# Review of antibody Fv variants against a glutaredoxin family protein

The target was a glutaredoxin family protein, or possibly one domain of it. The site spanned strands, an adjoining loop and nearby helices, with aromatic side chains lying between charged ones.

Target sequence: MSTVTVTLIGKPGCHLCDDAREAIRAVIGGLPAGAPEVRVEELSILDDAELHERYVEDIPVVLVDGRQHTYWRVDQARLRTALLEEDR

Starting Fv: VH: EVQLVQSGAEVKKPGESLKISCKGSGYTFTSYPIGWVRQMPGKGLEWMGYILPNTDNTRYSEKFKVQVTISADKSISTAYLQWSSLKASDTAMYYCARGRSDTSPTGGLAVWGQGTLVTVSS VL: DIVMTQTPLSLSVTPGQPASISCRSSQSLLGVDGYTELHWYLQKPGQSPQLLIYEVSNRFSGVPDRFSGSGSGTDFTLKISRVEAEDVGVYYCMQDLQHPHTFGQGTKVEIK

Computed backbone of the complex, before any changes:
């Protein structure tokens, strides 16, 4: 059983970030038995100047195991595929 | 029918300001990013940037970031491209285009405006 | 920036003959979700660009089946099985996997 990390990079008061969080939660809750354990990490661009410089125009940004999956919007079917992908 | 209709051709002098428009219809305007693409005379296509109108989140190609402003007015389903001080090198055709997906920022540009020719000369 | 390189830059084709256009990217266009974000556009003379093929091989609505796309990773091909007069124009590949989104330089297709 492997662990996959989903990182949501956003900020407080961001409506798209709230939508992204709900979409991530929905995908994780719908994963089949035997799927990888998913760890969710949430970071704020307000807490890290380097994150701010890199991501401010794209938030929310979603990373899967450190690789950028999407920005602004989360497509649940595409995220589900990314979480179940063995070759990541 | 999904459409993007752009404002008409412009003839301007260097130093003047300009704001051109792109009106979307036939779809939920706020759900799709609207991008701007430049085509200089006889040249290829260049992505300038885009905006998600619901939140005004914008992303610019670094080349264009200080040269233009991208904005939207969601109450009238319209995106804008704006210069504060035009240069002769801004002479080009400018297209707006909408993404294919309302759930992903990728997947290609499915709907294109007719283009706005901007000519900047003395 | 991901550089998109098209070959050839110009192509003259006898009507009814096949045409093939190559596009190479400087980095893989495969996303973490298994989708490859390579798209093809046609700009006919005097017109706006139009989407032909999205995500390597999917024909957009209304695009004739004589157009097909293939490839993976960094190497992609657009094929026209039988070129018609209405197919003249400039063909562009484009990636939107990473910012900035980038186009190839274009391939002008003419009838000979």
């Amino acid at each position: 059983m492997s662990t996959v990390t989903v990182t949501l990079i956003g900020k407080p008061g961001c409506h798209l970030c709230d939508d992204a969080r709900e979409a991530i939660r929905a995908v994780i809750g719908g994963l089949p038995a035997g799927a990888p354990e998913v760890r969710v990490e949430e970071l704020s661009i307000l807490d890290d100047a380097e994150l701010h410089e890199r991501y401010v125009e794209d938030i929310p940004v979603v990373l899967v195991d450190g690789r950028q999956h999407t920005y602004w919007r989360v497509d649940q079917a595409r995220l589900r595929t990314a979480l179940l992908e063995e070759d990541r | 029918e999904v459409q993007l209709v752009q404002s008409g051709a412009e003839v301007k002098k260097p130093g003047e300001s300009l704001k051109i428009s792109c009106k979307g219809s036939g779809y939920t305007f706020t759900s799709y990013p609207i991008g701007w693409v430049r085509q200089m005379p006889g040249k290829g296509l260049e992505w300038m940037g885009y905006i998600l109108p619901n939140t005004d989140n914008t992303r610019y190609s670094e080349k264009f970031k200080v040269q233009v402003t991208i904005s939207a007015d969601k109450s009238i389903s319209t995106a804008y491209l704006q210069w504060s001080s035009l240069k002769a090198s801004d002479t080009a055709m400018y297209y707006c285009a909408r993404g294919r997906s309302d759930t992903s920022p990728t997947g290609g540009l499915a709907v294109w405006g007719q283009g706005t020719l901007v000519t900047v000369s003395s | 920036d991901i550089v998109m390189t098209q070959t050839p830059l110009s192509l003259s084709v006898t009507p009814g003959q096949p045409a093939s256009i190559s596009c190479r990217s400087s980095q893989s266009l495969l996303g973490v979700d298994g989708y490859t974000e390579l798209h093809w556009y046609l700009q006919k003379p005097g017109q706006s660009p139009q989407l032909l093929i999205y995500e390597v091989s999917n024909r957009f609505s209304g695009v004739p089946d004589r157009f097909s796309g293939s490839g993976s990773g960094t190497d992609f091909t657009l094929k026209i099985s039988r070129v018609e007069a209405e197919d003249v124009g400039v063909y562009y590949c484009m990636q939107d996997l990473q910012h900035p989104h980038t186009f190839g330089q274009g391939t002008k297709v003419e009838i000979k």

Nothing was tested in the laboratory, and all structures and effects on binding were computed. Numbering is sequential along each chain. Antibody residues are marked heavy or light, and unmarked residues are the target's.

1. Heavy S31E, in CDR-H1, ranked higher than the starting Fv. Serine had only grazed the loop residue R73, whereas glutamate packed against it, plausibly helped by its length and negative charge. Other contacts shifted too: heavy D102 met R73 and heavy T103 met V74, while heavy K65 lost E57 and light H99 lost Y71. The benefit may therefore have been indirect. This became the working design.

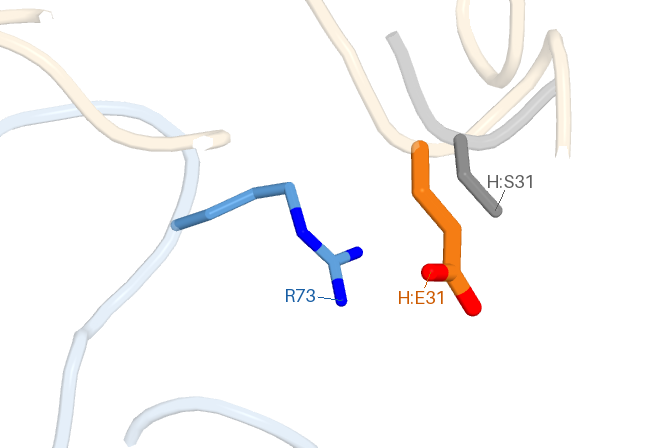
Heavy S31E is shown beside R73, with the old side chain gray, the new one orange and the target blue. These views use one predicted model apiece and draw its polar contacts as dashes; the text follows the consensus of the predictions, so the two can differ.

2. Light G34A, in CDR-L1, left predicted binding about the same. The added methyl group rested against E85, which glycine had scarcely reached, but this small contact brought no evident benefit. Glycine was retained.

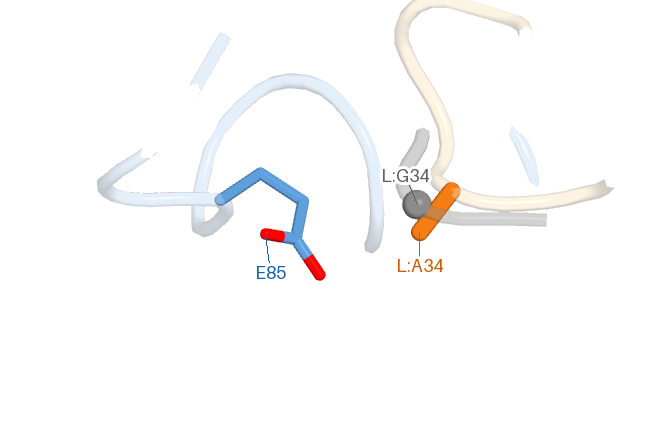
Light G34A is shown with E85.

3. With heavy N54E, in CDR-H2, predicted binding was stronger. Asparagine had lain just within reach of L16 and R73. Glutamate formed a salt bridge with R73, a likely source of the gain, and heavy N57 and heavy T58 picked up contacts with E57. The change was carried forward.

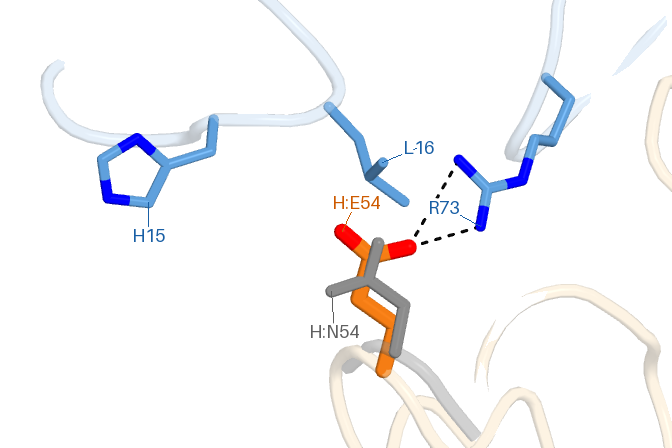
Heavy N54E is shown with H15, L16 and R73.

4. Heavy P105V/light D33R ranked far lower than the working design. The CDR-H3 proline had packed against Y71, while the CDR-L1 aspartate had nestled among H69, R78 and A82 and paired with the charge of R78. The variant could not be placed reliably on the target, so its contacts were unknown. A long, positive side chain beside R78 was a plausible problem, but the effects of the two changes could not be separated. Neither was kept.

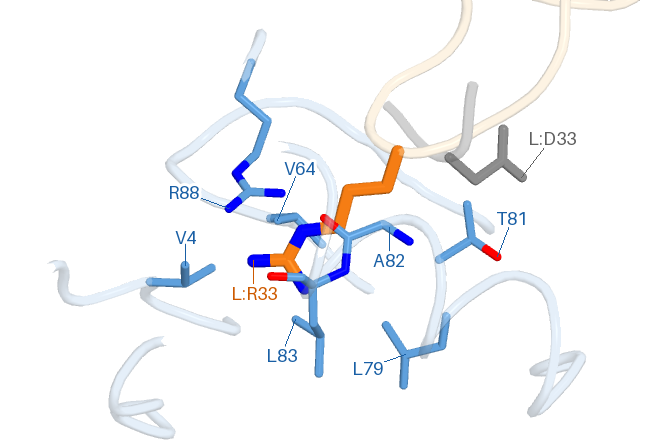
Light D33R, laid onto the earlier design's pose, is shown near V64, L79, T81 and A82.

5. Light D33W alone was predicted to diminish binding sharply. Again no dependable binding arrangement emerged. Tryptophan removed the charge that had paired with R78 and was probably too bulky for the space between H69, R78 and A82. Aspartate stayed.

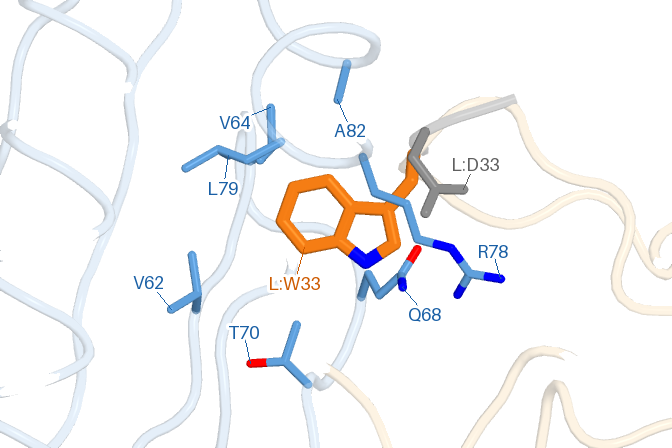
Light D33W is shown with target residues including Q68, T70, R78 and A82.

6. Heavy T58R, in CDR-H2, ranked level with the working design. Both residues made a backbone hydrogen bond to E57, which may explain why the side chain mattered little. A new hydrogen bond from heavy S104 to Y71 gave no net advantage, and the change was left out.

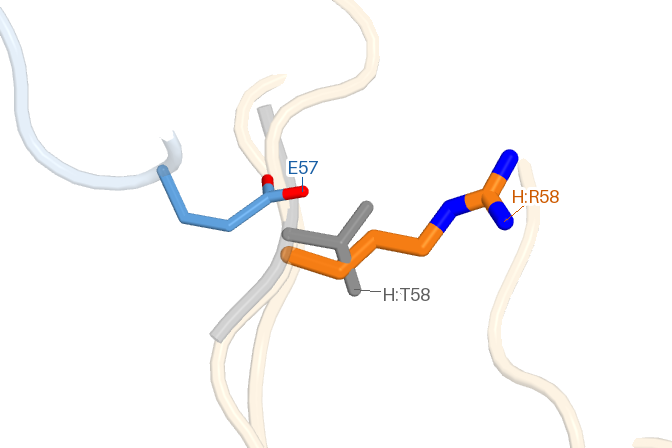
Heavy T58R is shown beside E57.

7. With heavy L52Y, in CDR-H2, the modelled interface deteriorated. Leucine had packed against W72. Tyrosine reached L16 and R73 as well, but the salt bridge from heavy E54 to R73 disappeared. The larger ring may have disturbed that pairing at a cost greater than its extra packing could repay. Leucine was retained.

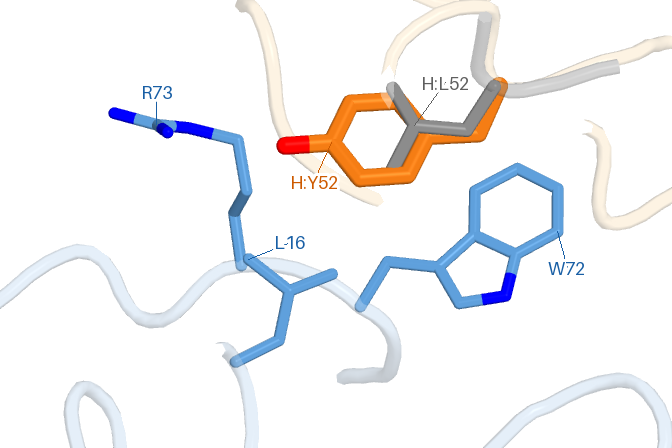
Heavy L52Y is shown among L16, W72 and R73.

8. Heavy T30D/P33G, both in CDR-H1, was expected to hurt binding considerably. Heavy position 30 only brushed R73 with either side chain. At heavy position 33, proline had lain against W72, while glycine held no consistent contact. E57 also traded its contacts with heavy N57 and heavy T58 for salt bridges with heavy R59 and heavy K65. Losing proline's packing and rigidity could explain the result, although neither change was tried alone. Both were dropped.

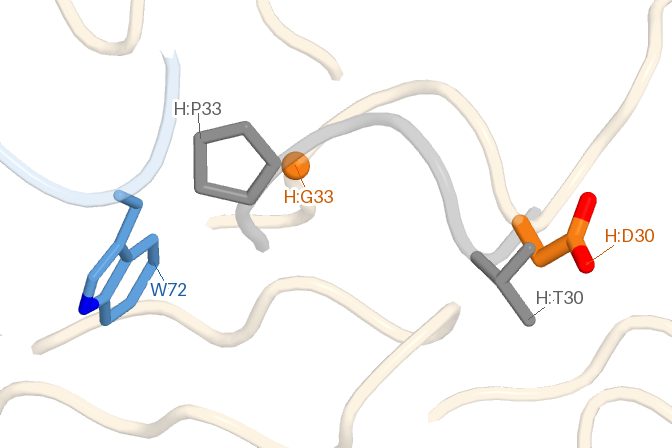
Heavy T30D/P33G is shown with W72.

9. Heavy T106H, in CDR-H3, improved the modelled interface. Threonine had made only glancing contact with R78, whereas histidine packed against the strand residue Y71. Its flat ring probably offered the tyrosine a surface that the shorter threonine could not. The change entered the working design.

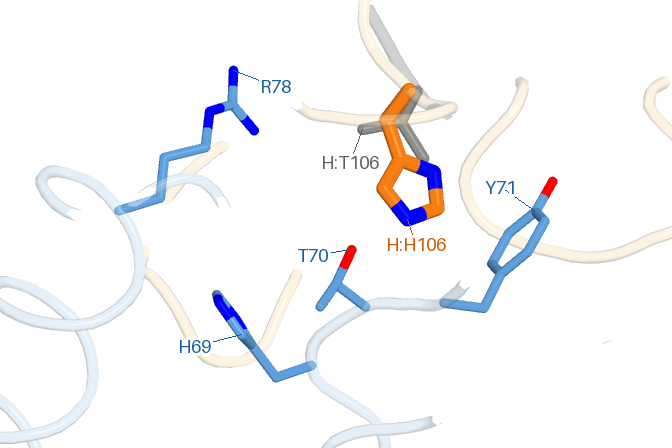
Heavy T106H is shown with H69, T70, Y71 and R78.

10. Heavy E31S, a return to the starting residue, made no appreciable difference to predicted binding. By this stage glutamate only skimmed R73, and the restored serine made a backbone hydrogen bond to it. The earlier advantage of glutamate thus seemed to depend on its surroundings, perhaps fading once heavy E54 engaged R73. The working design kept heavy E31.

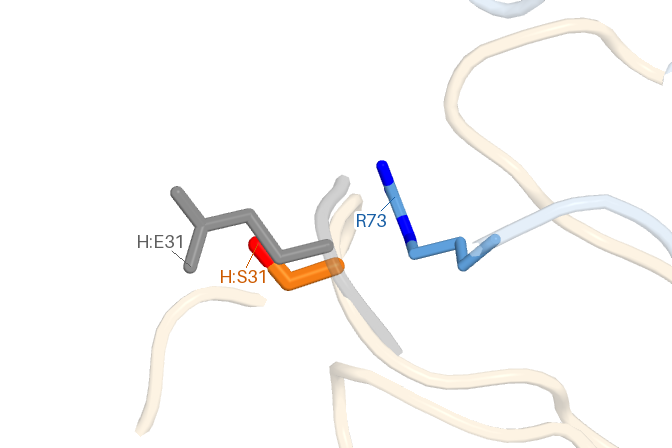
Heavy E31S is shown beside R73.

11. Predicted binding was much weaker with light D33E. Glutamate preserved the salt bridge to R78 and the packing against H69 and R78, losing only the contact with A82. That difference hardly explained so large a drop. Together with the tryptophan result, it suggested a close fit in which the same charge could not make up for extra length. Aspartate remained.

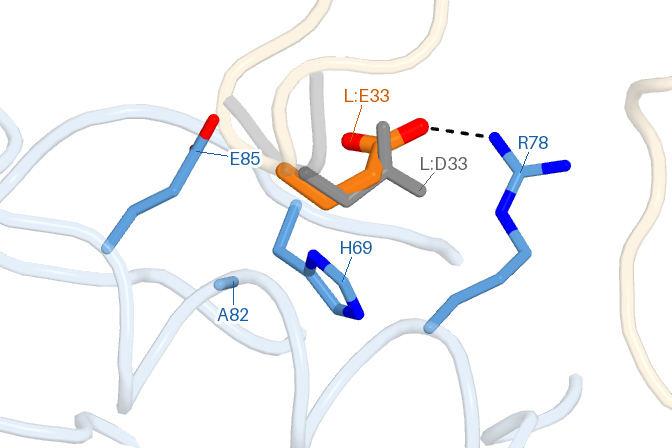
Light D33E is shown with H69, R78, A82 and E85.

12. Light V32I/Y35R, in CDR-L1, ranked about the same as the working design. Isoleucine covered V64, R67 and H69 just as valine had. Arginine maintained tyrosine's packing against R78 but brought like charges together. Elsewhere, heavy S104 gained contact with R78 and heavy R59 stopped packing against D58. These effects were either small or offsetting, and neither change was adopted.

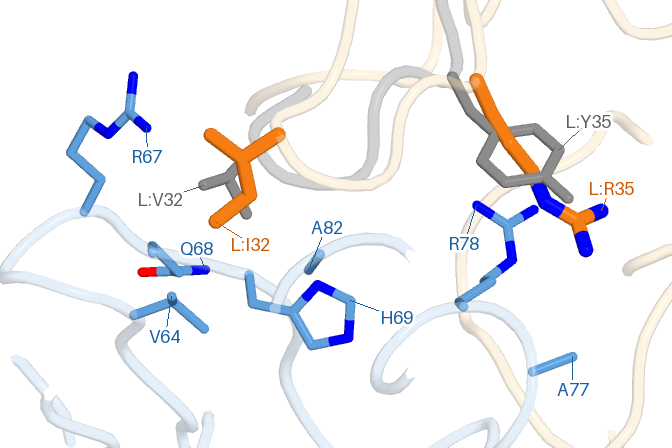
Light V32I/Y35R is shown with target residues including V64, R67, H69 and R78.

13. Heavy T103K, in CDR-H3, was expected neither to help nor to hurt. Lysine gave up threonine's side-chain hydrogen bond to D75 but preserved the packing and the hydrogen bond between the two backbones. Heavy R59 and heavy K65 meanwhile replaced heavy N57 and heavy T58 as partners of E57. The backbone pairing may have mattered more than the hydroxyl group. Threonine stayed.

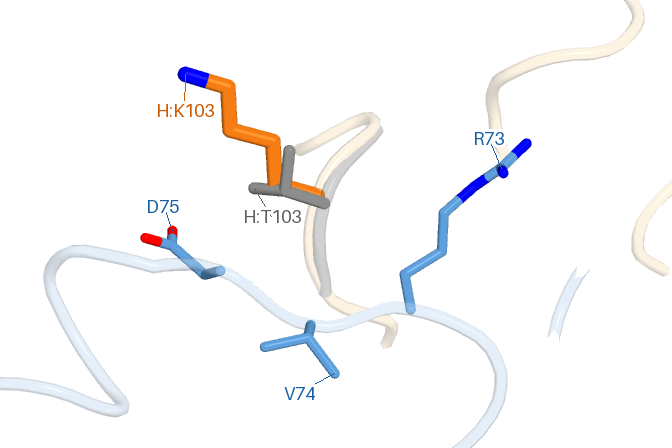
Heavy T103K is shown with R73, V74 and D75.

14. Heavy T55A/light V32I left the ranking essentially unchanged. Alanine in CDR-H2 still touched L16, as threonine had, and isoleucine again matched valine's contacts. Heavy E54 came against L16 and close to the like-charged D19, while heavy R100 no longer sat near R78. With packing preserved at both changed positions, the pair appeared tolerated, but it was not carried forward.

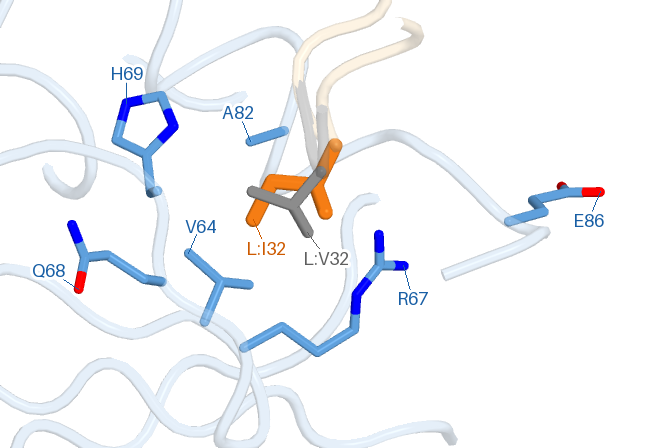
Light V32I is shown near V64, R67, Q68 and H69.

15. Heavy T55A/light E37Y was predicted to boost binding. Alanine maintained the contact with L16. In CDR-L1, tyrosine replaced glutamate's salt bridge to R78 with a hydrogen bond, and light D33 also lost its salt bridge to R78. Heavy L52 gained packing against R73, and heavy R59 gained packing against W72 and a salt bridge to E57, which parted from heavy N57 and heavy T58. The previous design hinted that alanine did little, but neither change was isolated, so the gain belonged to the pair. Both were kept.

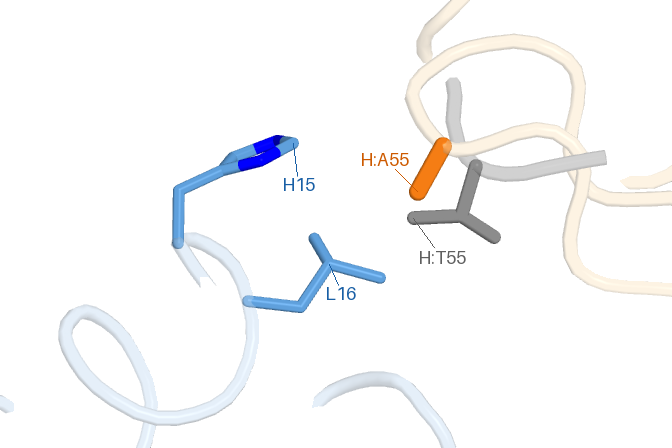
Heavy T55A is shown with H15 and L16.

Design 15 was the best overall and ranked far higher than the starting Fv, with a confidently predicted interface. It carried heavy S31E/N54E/T55A/T106H and light E37Y.

Final Fv: VH: EVQLVQSGAEVKKPGESLKISCKGSGYTFTEYPIGWVRQMPGKGLEWMGYILPEADNTRYSEKFKVQVTISADKSISTAYLQWSSLKASDTAMYYCARGRSDTSPHGGLAVWGQGTLVTVSS VL: DIVMTQTPLSLSVTPGQPASISCRSSQSLLGVDGYTYLHWYLQKPGQSPQLLIYEVSNRFSGVPDRFSGSGSGTDFTLKISRVEAEDVGVYYCMQDLQHPHTFGQGTKVEIK

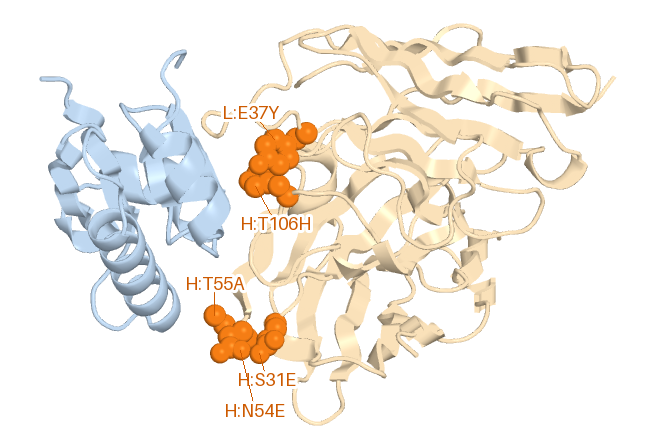
The final complex is shown with the target pale blue, the antibody pale orange and the side chains that differ from the start as orange spheres.

The predictions favored close packing around Y71 and W72. In the final design, the rings of heavy P105, heavy H106 and light H99 met Y71, while heavy Y50, heavy L52, heavy N57 and heavy R59 surrounded W72. Leucine suited heavy position 52 better than the larger tyrosine. Small side chains sufficed at heavy position 55 against L16, and either valine or isoleucine served at light position 32.

Around this core, they favored complementary polar groups. The positive heavy R59 and heavy K65 faced the acidic patch at E57 and D58, and heavy position 103 paired its backbone with D75. Glutamate was preferred to asparagine at heavy position 54, although it finished hydrogen-bonded to H15 instead of paired with R73. R78 was held by a salt bridge from light E55, a hydrogen bond from light Y37 and packing from light D33 and light Y35, so more salt bridges did not necessarily mean a higher rank.

The clearest predicted preference was for the short aspartate at light position 33, since every design with a larger residue there ranked far lower, even with the charge preserved. Replacing heavy P33 or heavy P105 also looked risky, though each was changed only alongside another residue.